# Designing a minibinder against a Coprothermobacter RimM domain

The target was the RimM N-terminal domain-containing protein from Coprothermobacter.

Target sequence: MPKDRICLGRFGKVFGLKGEIYFNLYGSEDILRTTDEFYLENGTLLKVERLGVGPDGRFVVKLLGYDTPESVETFVNQKVYVKGRSGKGDTYTTSELLEMDVIVNGQVVGRVLDLQGTDEAPFLLLDINGELRRAPFTREALSIDRVKKTITVSSEGFLV

Starting binder sequence: NNEDEQLKYFKYMVSELAKLYKKEKNPEKKEEYKKQLFELKKYAEKKGEKYKEFVDKTMKEVGI

Folding the sequences together gives this model.
Amino acid sequence: MPKDRICLGRFGKVFGLKGEIYFNLYGSEDILRTTDEFYLENGTLLKVERLGVGPDGRFVVKLLGYDTPESVETFVNQKVYVKGRSGKGDTYTTSELLEMDVIVNGQVVGRVLDLQGTDEAPFLLLDINGELRRAPFTREALSIDRVKKTITVSSEGFLV
Amino acid sequence: NNEDEQLKYFKYMVSELAKLYKKEKNPEKKEEYKKQLFELKKYAEKKGEKYKEFVDKTMKEVGI
Repeated sequence: MPKDRICLGRFGKVFGLKGEIYFNLYGSEDILRTTDEFYLENGTLLKVERLGVGPDGRFVVKLLGYDTPESVETFVNQKVYVKGRSGKGDTYTTSELLEMDVIVNGQVVGRVLDLQGTDEAPFLLLDINGELRRAPFTREALSIDRVKKTITVSSEGFLV
Repeated sequence: NNEDEQLKYFKYMVSELAKLYKKEKNPEKKEEYKKQLFELKKYAEKKGEKYKEFVDKTMKEVGI
């Protein structure tokens, strides 16, 4: 499994007669509504044609090229993975960020708890020495090293 | 300088959380944003009057 993928949810039962399938969301609804590429655990790429809501309020997905109940039956109960949030030049998943240590003034002082906010104003929720703090998810505020799995906060002024 | 930038980012973050709170329809997420706003209020009490005034005003504007 590529490191840039997160488990977004799991397929449920087949829905209807035209190849639609229930989808059980575990992760971000914003990611679900903005991605058109689902990956299975084995790496198979499935293109999302349409996202809808069934009669009970649960998500229903139509996959491109799958037009019959039989064509999607093999997907029932399989986990679904997606790529993380895109930024200018880089994409980071929440799972990837949660693995990272937070560095301030050259010392590891904490960890990432979550990625929140809007696409226009994303921010990290951090545990800094046992205190809840926030930093903007921007290149000005953060320097991310995927190899070392660290996030360096450029200035304490970005921590609230 | 860092102090001016701290206040600027604090105001930005309070405003952003208030927008998220106001627009959020999921009760659990809405409560999480409200909780974060109260945590920023505690932070503001340590930082000074400019911080406190801004967070109090912003929370009042969105009905907290």

All structures and binding effects described here came from computation, not measurement.

## Gln6Asn and Met13Val

Judged against the starting design, Gln6Asn with Met13Val improved predicted binding. Both positions lie in the binder's first helix. Gln6 had rested against target Gly157, and the shorter Asn6 kept that contact while hydrogen bonding to the backbone of Gly157 and Leu159. Val13 stayed against target Arg134 and Val160 but lacked methionine's contact with Phe123.

Elsewhere, binder Glu16 gained a hydrogen bond to the backbone of target Thr118, and binder Tyr43 met target Val160. Smaller side chains may have let the binder settle more closely, though neither substitution could be credited alone. This variant became the baseline.

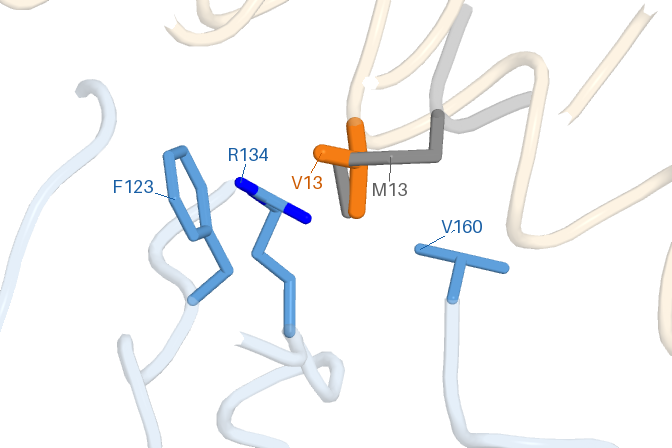
Met13Val beside target Phe123, Arg134 and Val160, with the old side chain gray, the new one orange and target residues blue. Each close-up shows one of several predicted models, with close polar atoms joined by dashes; some don't hold up in repeat predictions, and the text doesn't count them.

## Gln36His

For Gln36His, the predicted consequence for complex formation was a loss. In the binder's second helix, Gln36 had hydrogen bonded to target Gln116 and Arg134. Histidine kept the Arg134 bond and touched Leu125, but gave up Gln116, and binder Leu20 lost target Gly117. A flexible amide probably bridged these polar partners better than a rigid ring. Gln36 was retained.

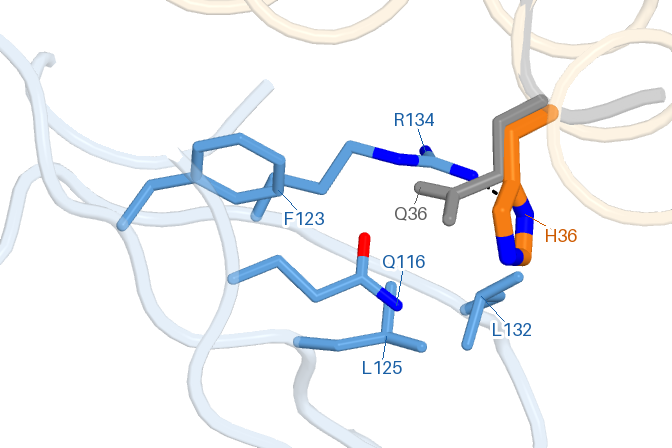
Gln36His with target Gln116, Phe123, Leu125, Leu132 and Arg134.

## Leu20Thr

Carrying Leu20Thr, the binder was predicted to interact more weakly than the baseline. Leu20, in the first helix, had lain against target Gly117 and Phe123, whereas threonine only grazed Gly117 and Thr118. The shorter, more polar side chain apparently could not cover the aromatic ring. Binder Lys23 also moved away from the like-charged target Lys3, but any relief was insufficient, and Leu20 stayed.

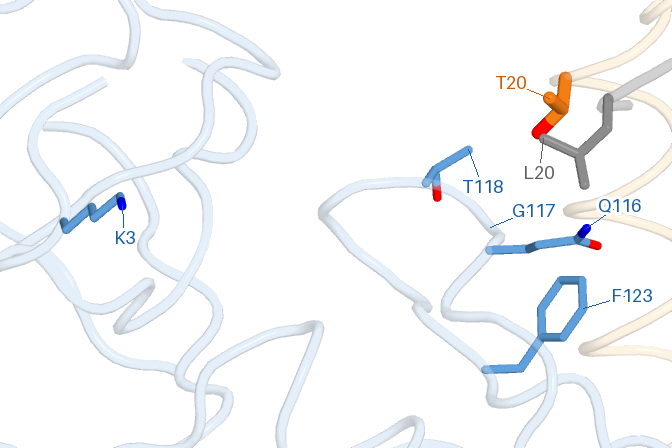
Leu20Thr with target Lys3, Gln116, Gly117, Thr118 and Phe123.

## Tyr43Phe

Relative to the baseline, Tyr43Phe conferred better predicted binding. This second-helix ring sat against target Val160 with or without its hydroxyl, so the contact changes lay elsewhere. Binder Tyr12 reached target Thr138, Val13 reached Pro136, and Glu16 reached Gly117, while binder Asn6 lost its backbone hydrogen bonds.

Removing the hydroxyl may have suited the nonpolar valine and allowed a snugger fit along the first helix. The Asn6 bonds were evidently not essential to a better prediction. Phe43 entered the baseline.

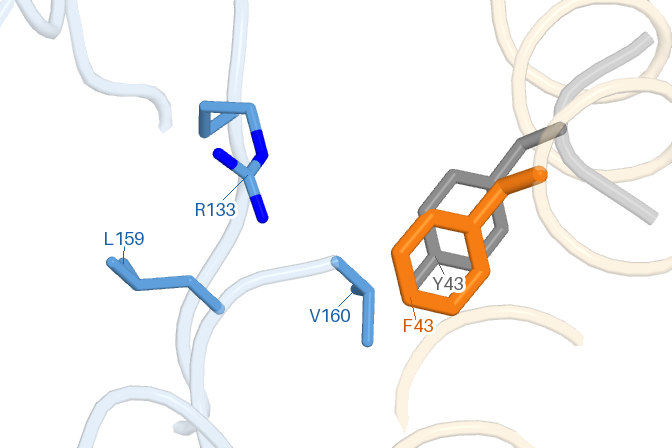
Tyr43Phe near target Arg133, Leu159 and Val160.

## Asn6Gln and Val13Ile

Together, Asn6Gln and Val13Ile made modelled complex formation less favorable. Gln6 touched target Gly157 as asparagine had. In this baseline, Val13 lay among target Phe123, Arg134, Pro136 and Val160, and isoleucine added Ala135. Binder Glu32 gained a hydrogen bond to target Gln116, but binder Tyr12 lost Thr138.

Extra contacts therefore did not guarantee improvement. As in the starting design, larger residues at 6 and 13 fared worse than Asn and Val, though the two positions were not separated. The baseline was unchanged.

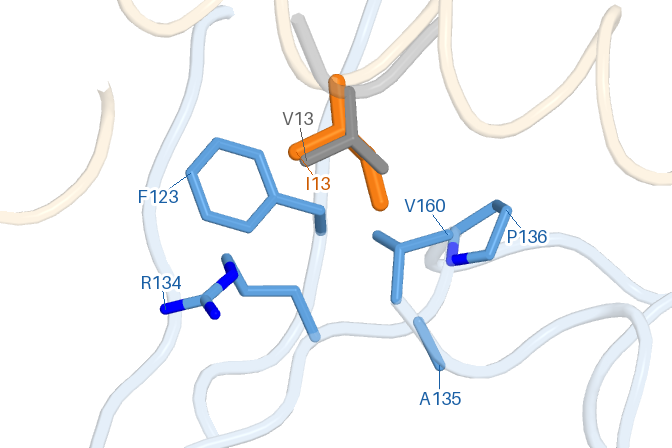
Val13Ile among target Phe123, Arg134, Ala135, Pro136 and Val160.

## Asn1Arg and Phe43Tyr

With Asn1Arg and Phe43Tyr, the binder's computed interaction fell below that of the baseline. Asn1, at the N-terminus, had touched target Phe158, while arginine found no lasting partner. Tyr43 kept Val160 and hydrogen bonded to the backbone of target Leu159. Binder Asn6 recovered its backbone bonds and Glu32 bonded to target Gln116, but binder Val13 lost Pro136.

This roughly reversed the trade seen with Tyr43Phe, suggesting that close packing mattered more here than added hydrogen bonds. Arg1 may also have contributed, and neither substitution was kept.

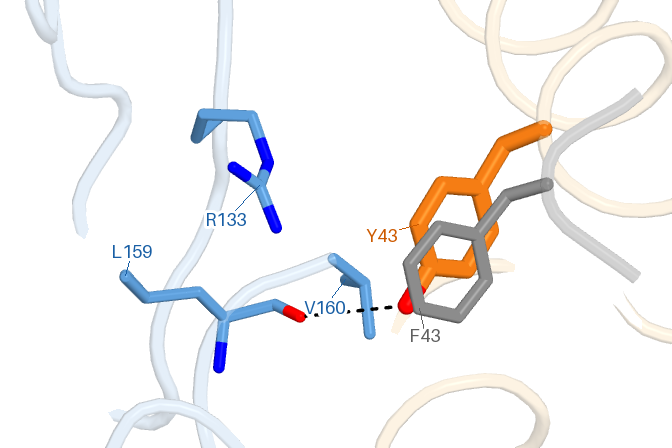
Phe43Tyr near target Arg133, Leu159 and Val160.

## Glu16Gln

Compared with the baseline, Glu16Gln diminished predicted binding. Glu16 extended from the first helix against target Gly117, Thr118, Ala121 and Phe123, hydrogen bonding to the side chain and backbone of Thr118. Glutamine preserved those bonds but packed only against Ala121 and Phe123, and binder Val13 lost target Pro136. A charged carboxylate may accept hydrogen bonds from this loop more strongly than a neutral amide. Glu16 remained.

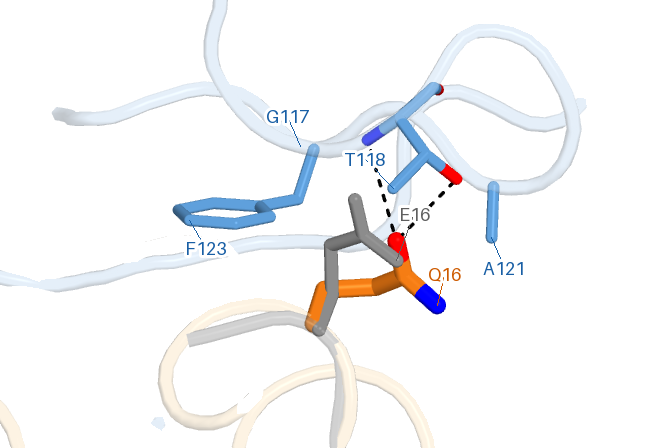
Glu16Gln with target Gly117, Thr118, Ala121 and Phe123, the earlier binder superposed on the new pose.

## Asn6Thr and Glu39Tyr

Asn6Thr combined with Glu39Tyr brought a large predicted loss in complex formation. No reliable binding pose emerged, so the new contacts could not be read. In the baseline, Asn6 had touched target Gly157, and Glu39 in the second helix had formed a salt bridge with target Arg134. Tyrosine cannot supply that negative charge, a plausible cause, although Thr6 could have shared the blame. The variant was dropped.

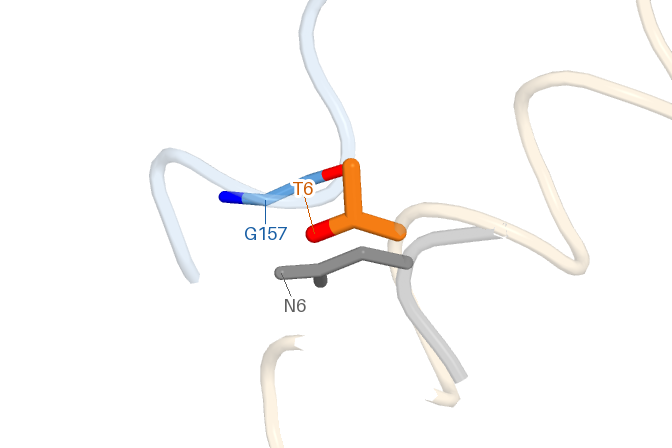
Asn6Thr beside target Gly157, with the variant superposed on the earlier design's pose.

## Glu5Pro

Bearing Glu5Pro, the binder formed a stronger modelled interaction than the baseline. Neither residue made a persistent target contact, so the contacts did not explain the gain. Position 5 lies near the start of the first helix, where proline is often tolerated and might have steadied the backbone. Pro5 was carried forward.

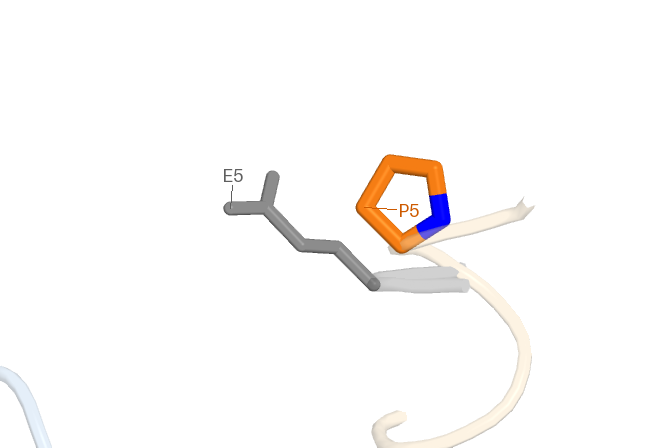
Glu5Pro, with the earlier binder superposed on the new pose and no target residue near enough to draw.

## Asn2Glu and Ile64Ala

Set against the baseline, Asn2Glu with Ile64Ala reduced predicted binding. Both positions lie in the binder's terminal loops, and neither engaged the target consistently before or after substitution. The interface offered no explanation, and both original residues were kept.

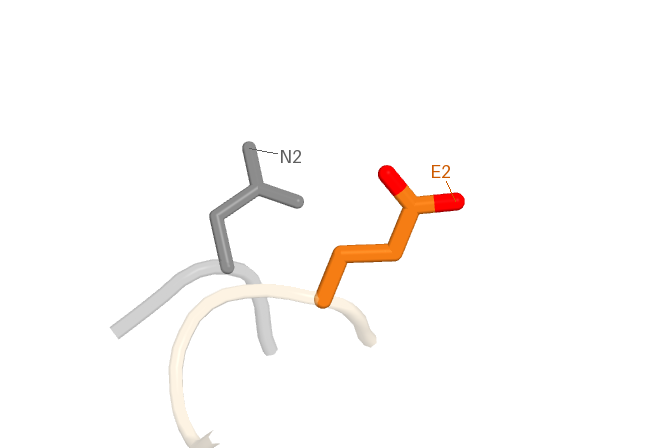
Asn2Glu, with the earlier binder superposed on the new pose and no target residue within drawing range.

## Asn6Thr and Phe43Leu

The computed effect of Asn6Thr and Phe43Leu on complex formation was a large loss. Thr6 scarcely reached target Gly157, and Leu43 only brushed Val160. Binder Phe10 also lost target Val160, and Val13 lost Phe123 and Pro136, although binder Tyr9 gained Gly157.

Leucine may have been too small to replace the ring, loosening the hydrophobic cluster around Val160. However, both variants containing Thr6 fared much worse, so position 43 could not be singled out. The baseline stood.

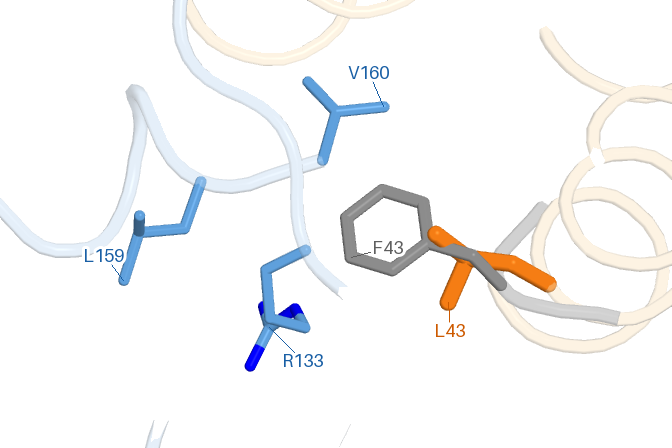
Phe43Leu near target Arg133, Leu159 and Val160.

## Leu17Gln and Tyr33Thr

Carrying Leu17Gln and Tyr33Thr, the binder was predicted to interact far more weakly, and no dependable pose was found. Leu17 in the first helix had packed against target Phe123, while Tyr33 in the second had only skimmed Gln116. A polar amide would be a poor partner for the Phe123 ring, and shrinking Tyr33 might have disturbed packing between the binder's helices. Neither substitution was adopted.

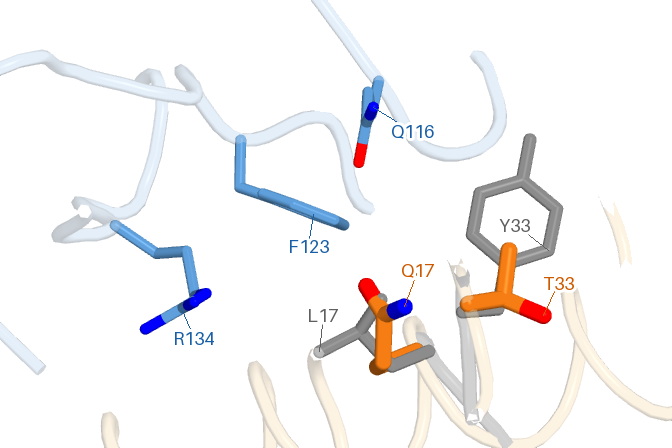
Leu17Gln and Tyr33Thr with target Gln116, Phe123 and Arg134, the variant superposed on the earlier design's pose.

## Glu16Gln with Pro5 in place

Judged against the baseline that now held Pro5, Glu16Gln again lowered predicted binding. This time glutamine kept the packing against target Thr118, Ala121 and Phe123, along with the Thr118 hydrogen bonds, and lost only Gly117. A repeated loss with such similar contacts supported the inference that the carboxylate itself suited this loop. Glu16 was retained.

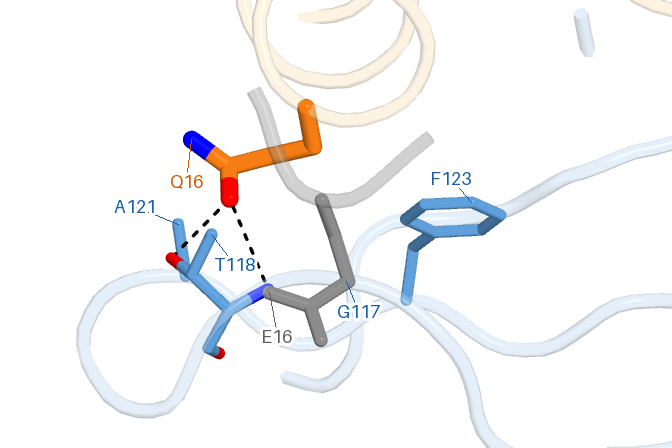
Glu16Gln beside target Gly117, Thr118, Ala121 and Phe123.

## Phe10Arg and Glu39Met

For Phe10Arg with Glu39Met, modelled complex formation suffered a large loss, and the binder could not be placed reliably. Phe10 in the first helix had covered target Val160, and Glu39 had paired with target Arg134. The substitutions put a charge at a hydrophobic contact and removed the charge from a salt bridge, either of which could have been costly. Both variants lacking Glu39 fared much worse, though each carried another change. This one was also discarded.

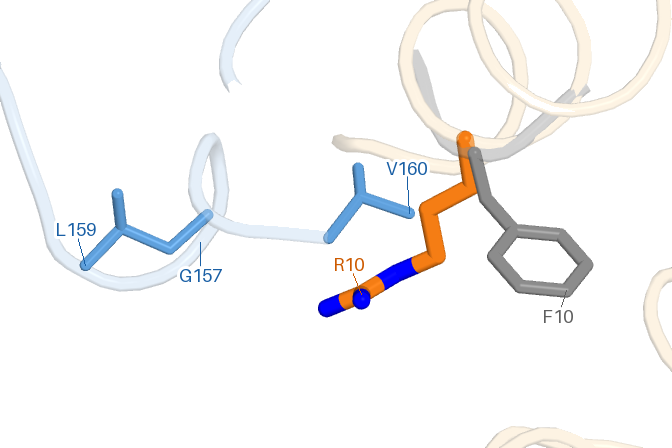
Phe10Arg near target Gly157, Leu159 and Val160.

## Tyr12Leu and Glu16Tyr

With Tyr12Leu and Glu16Tyr, the predicted interaction was far weaker than the baseline's, with no trustworthy pose. Tyr12 in the first helix had spanned target Ala121, Pro122, Pro136 and Thr138 and hydrogen bonded to the Pro122 backbone. A leucine side chain cannot make that bond, and a bulky, neutral Tyr16 was unlikely to reproduce glutamate's fit at Thr118. Both substitutions probably weakened the hold on the same target loop, and neither was kept.

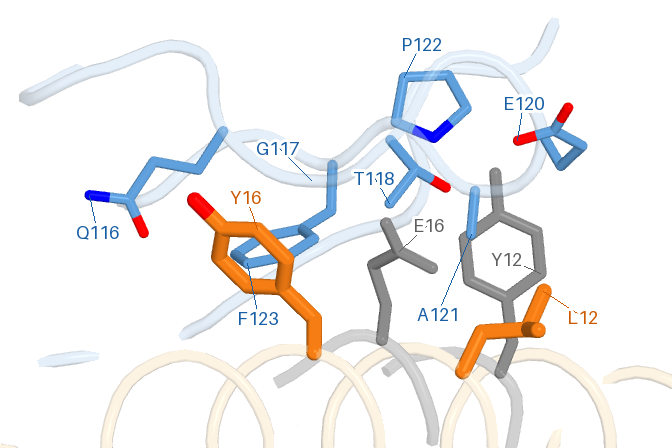
Glu16Tyr and Tyr12Leu with target Gln116, Gly117, Thr118, Glu120, Ala121, Pro122 and Phe123.

## Tyr9Ala and Lys19Phe

Relative to the baseline, Tyr9Ala with Lys19Phe improved predicted binding. Both lie in the first helix. Tyr9 had packed against target Pro136, Glu140 and Phe158 and hydrogen bonded to Glu140, and alanine kept only Pro136 and Phe158. Lys19 had lacked a steady partner, whereas Phe19 lay against target Thr118. Binder Pro5 also gained target Phe158.

The small alanine may have let the helix approach Phe158 while Phe19 extended the packing at its other end, but their contributions were not separated. Both were carried forward.

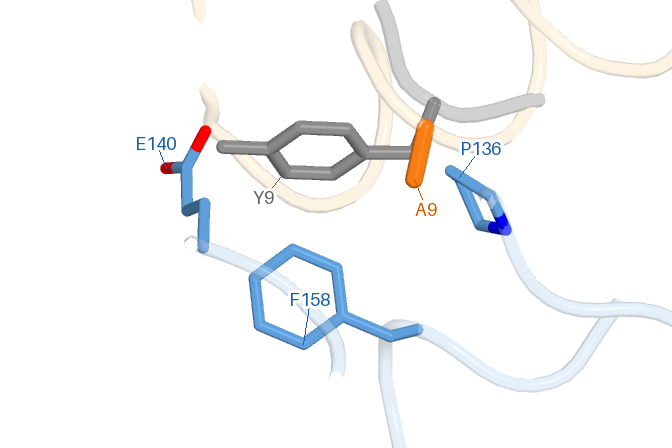
Tyr9Ala with target Pro136, Glu140 and Phe158.

## The resulting design

The best design overall carried Glu5Pro, Gln6Asn, Tyr9Ala, Met13Val, Lys19Phe and Tyr43Phe. It was predicted to bind far better than the starting design, with a confidently modelled interface.

Final binder sequence: NNEDPNLKAFKYVVSELAFLYKKEKNPEKKEEYKKQLFELKKFAEKKGEKYKEFVDKTMKEVGI

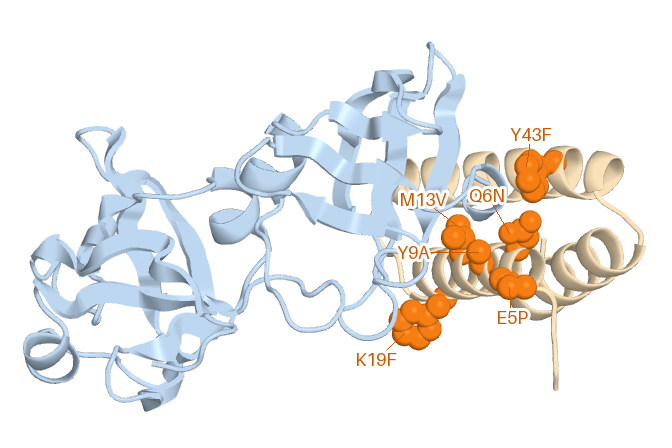
The whole final complex, with the target pale blue, the binder pale orange and side chains that differ from the start as orange spheres.

## What the predictions favored

The predictions favored hydrophobic cover over target Phe123, Pro136 and Val160. The binder supplied it with aromatic rings at 10 and 43, a compact valine at 13, and leucines at 17, 20 and 40. Around this patch, they favored matched polar partners: binder Glu16 for target Thr118, Tyr12 for the Pro122 backbone, Gln36 for Gln116 and Arg134, and Glu39 for Arg134. At the edges, binder Pro5, Asn6 and Ala9 suited target Gly157 and Phe158, and Phe19 suited Thr118.

Single substitutions gave the clearest support to Pro5, Glu16, Leu20, Gln36 and Phe43, while the other preferences rested on paired changes or modelled contacts. The predictions argued against polar or charged residues on the hydrophobic patch, removing the charge at 16 or 39, threonine at 6, and adding hydrogen bonds at the expense of close packing.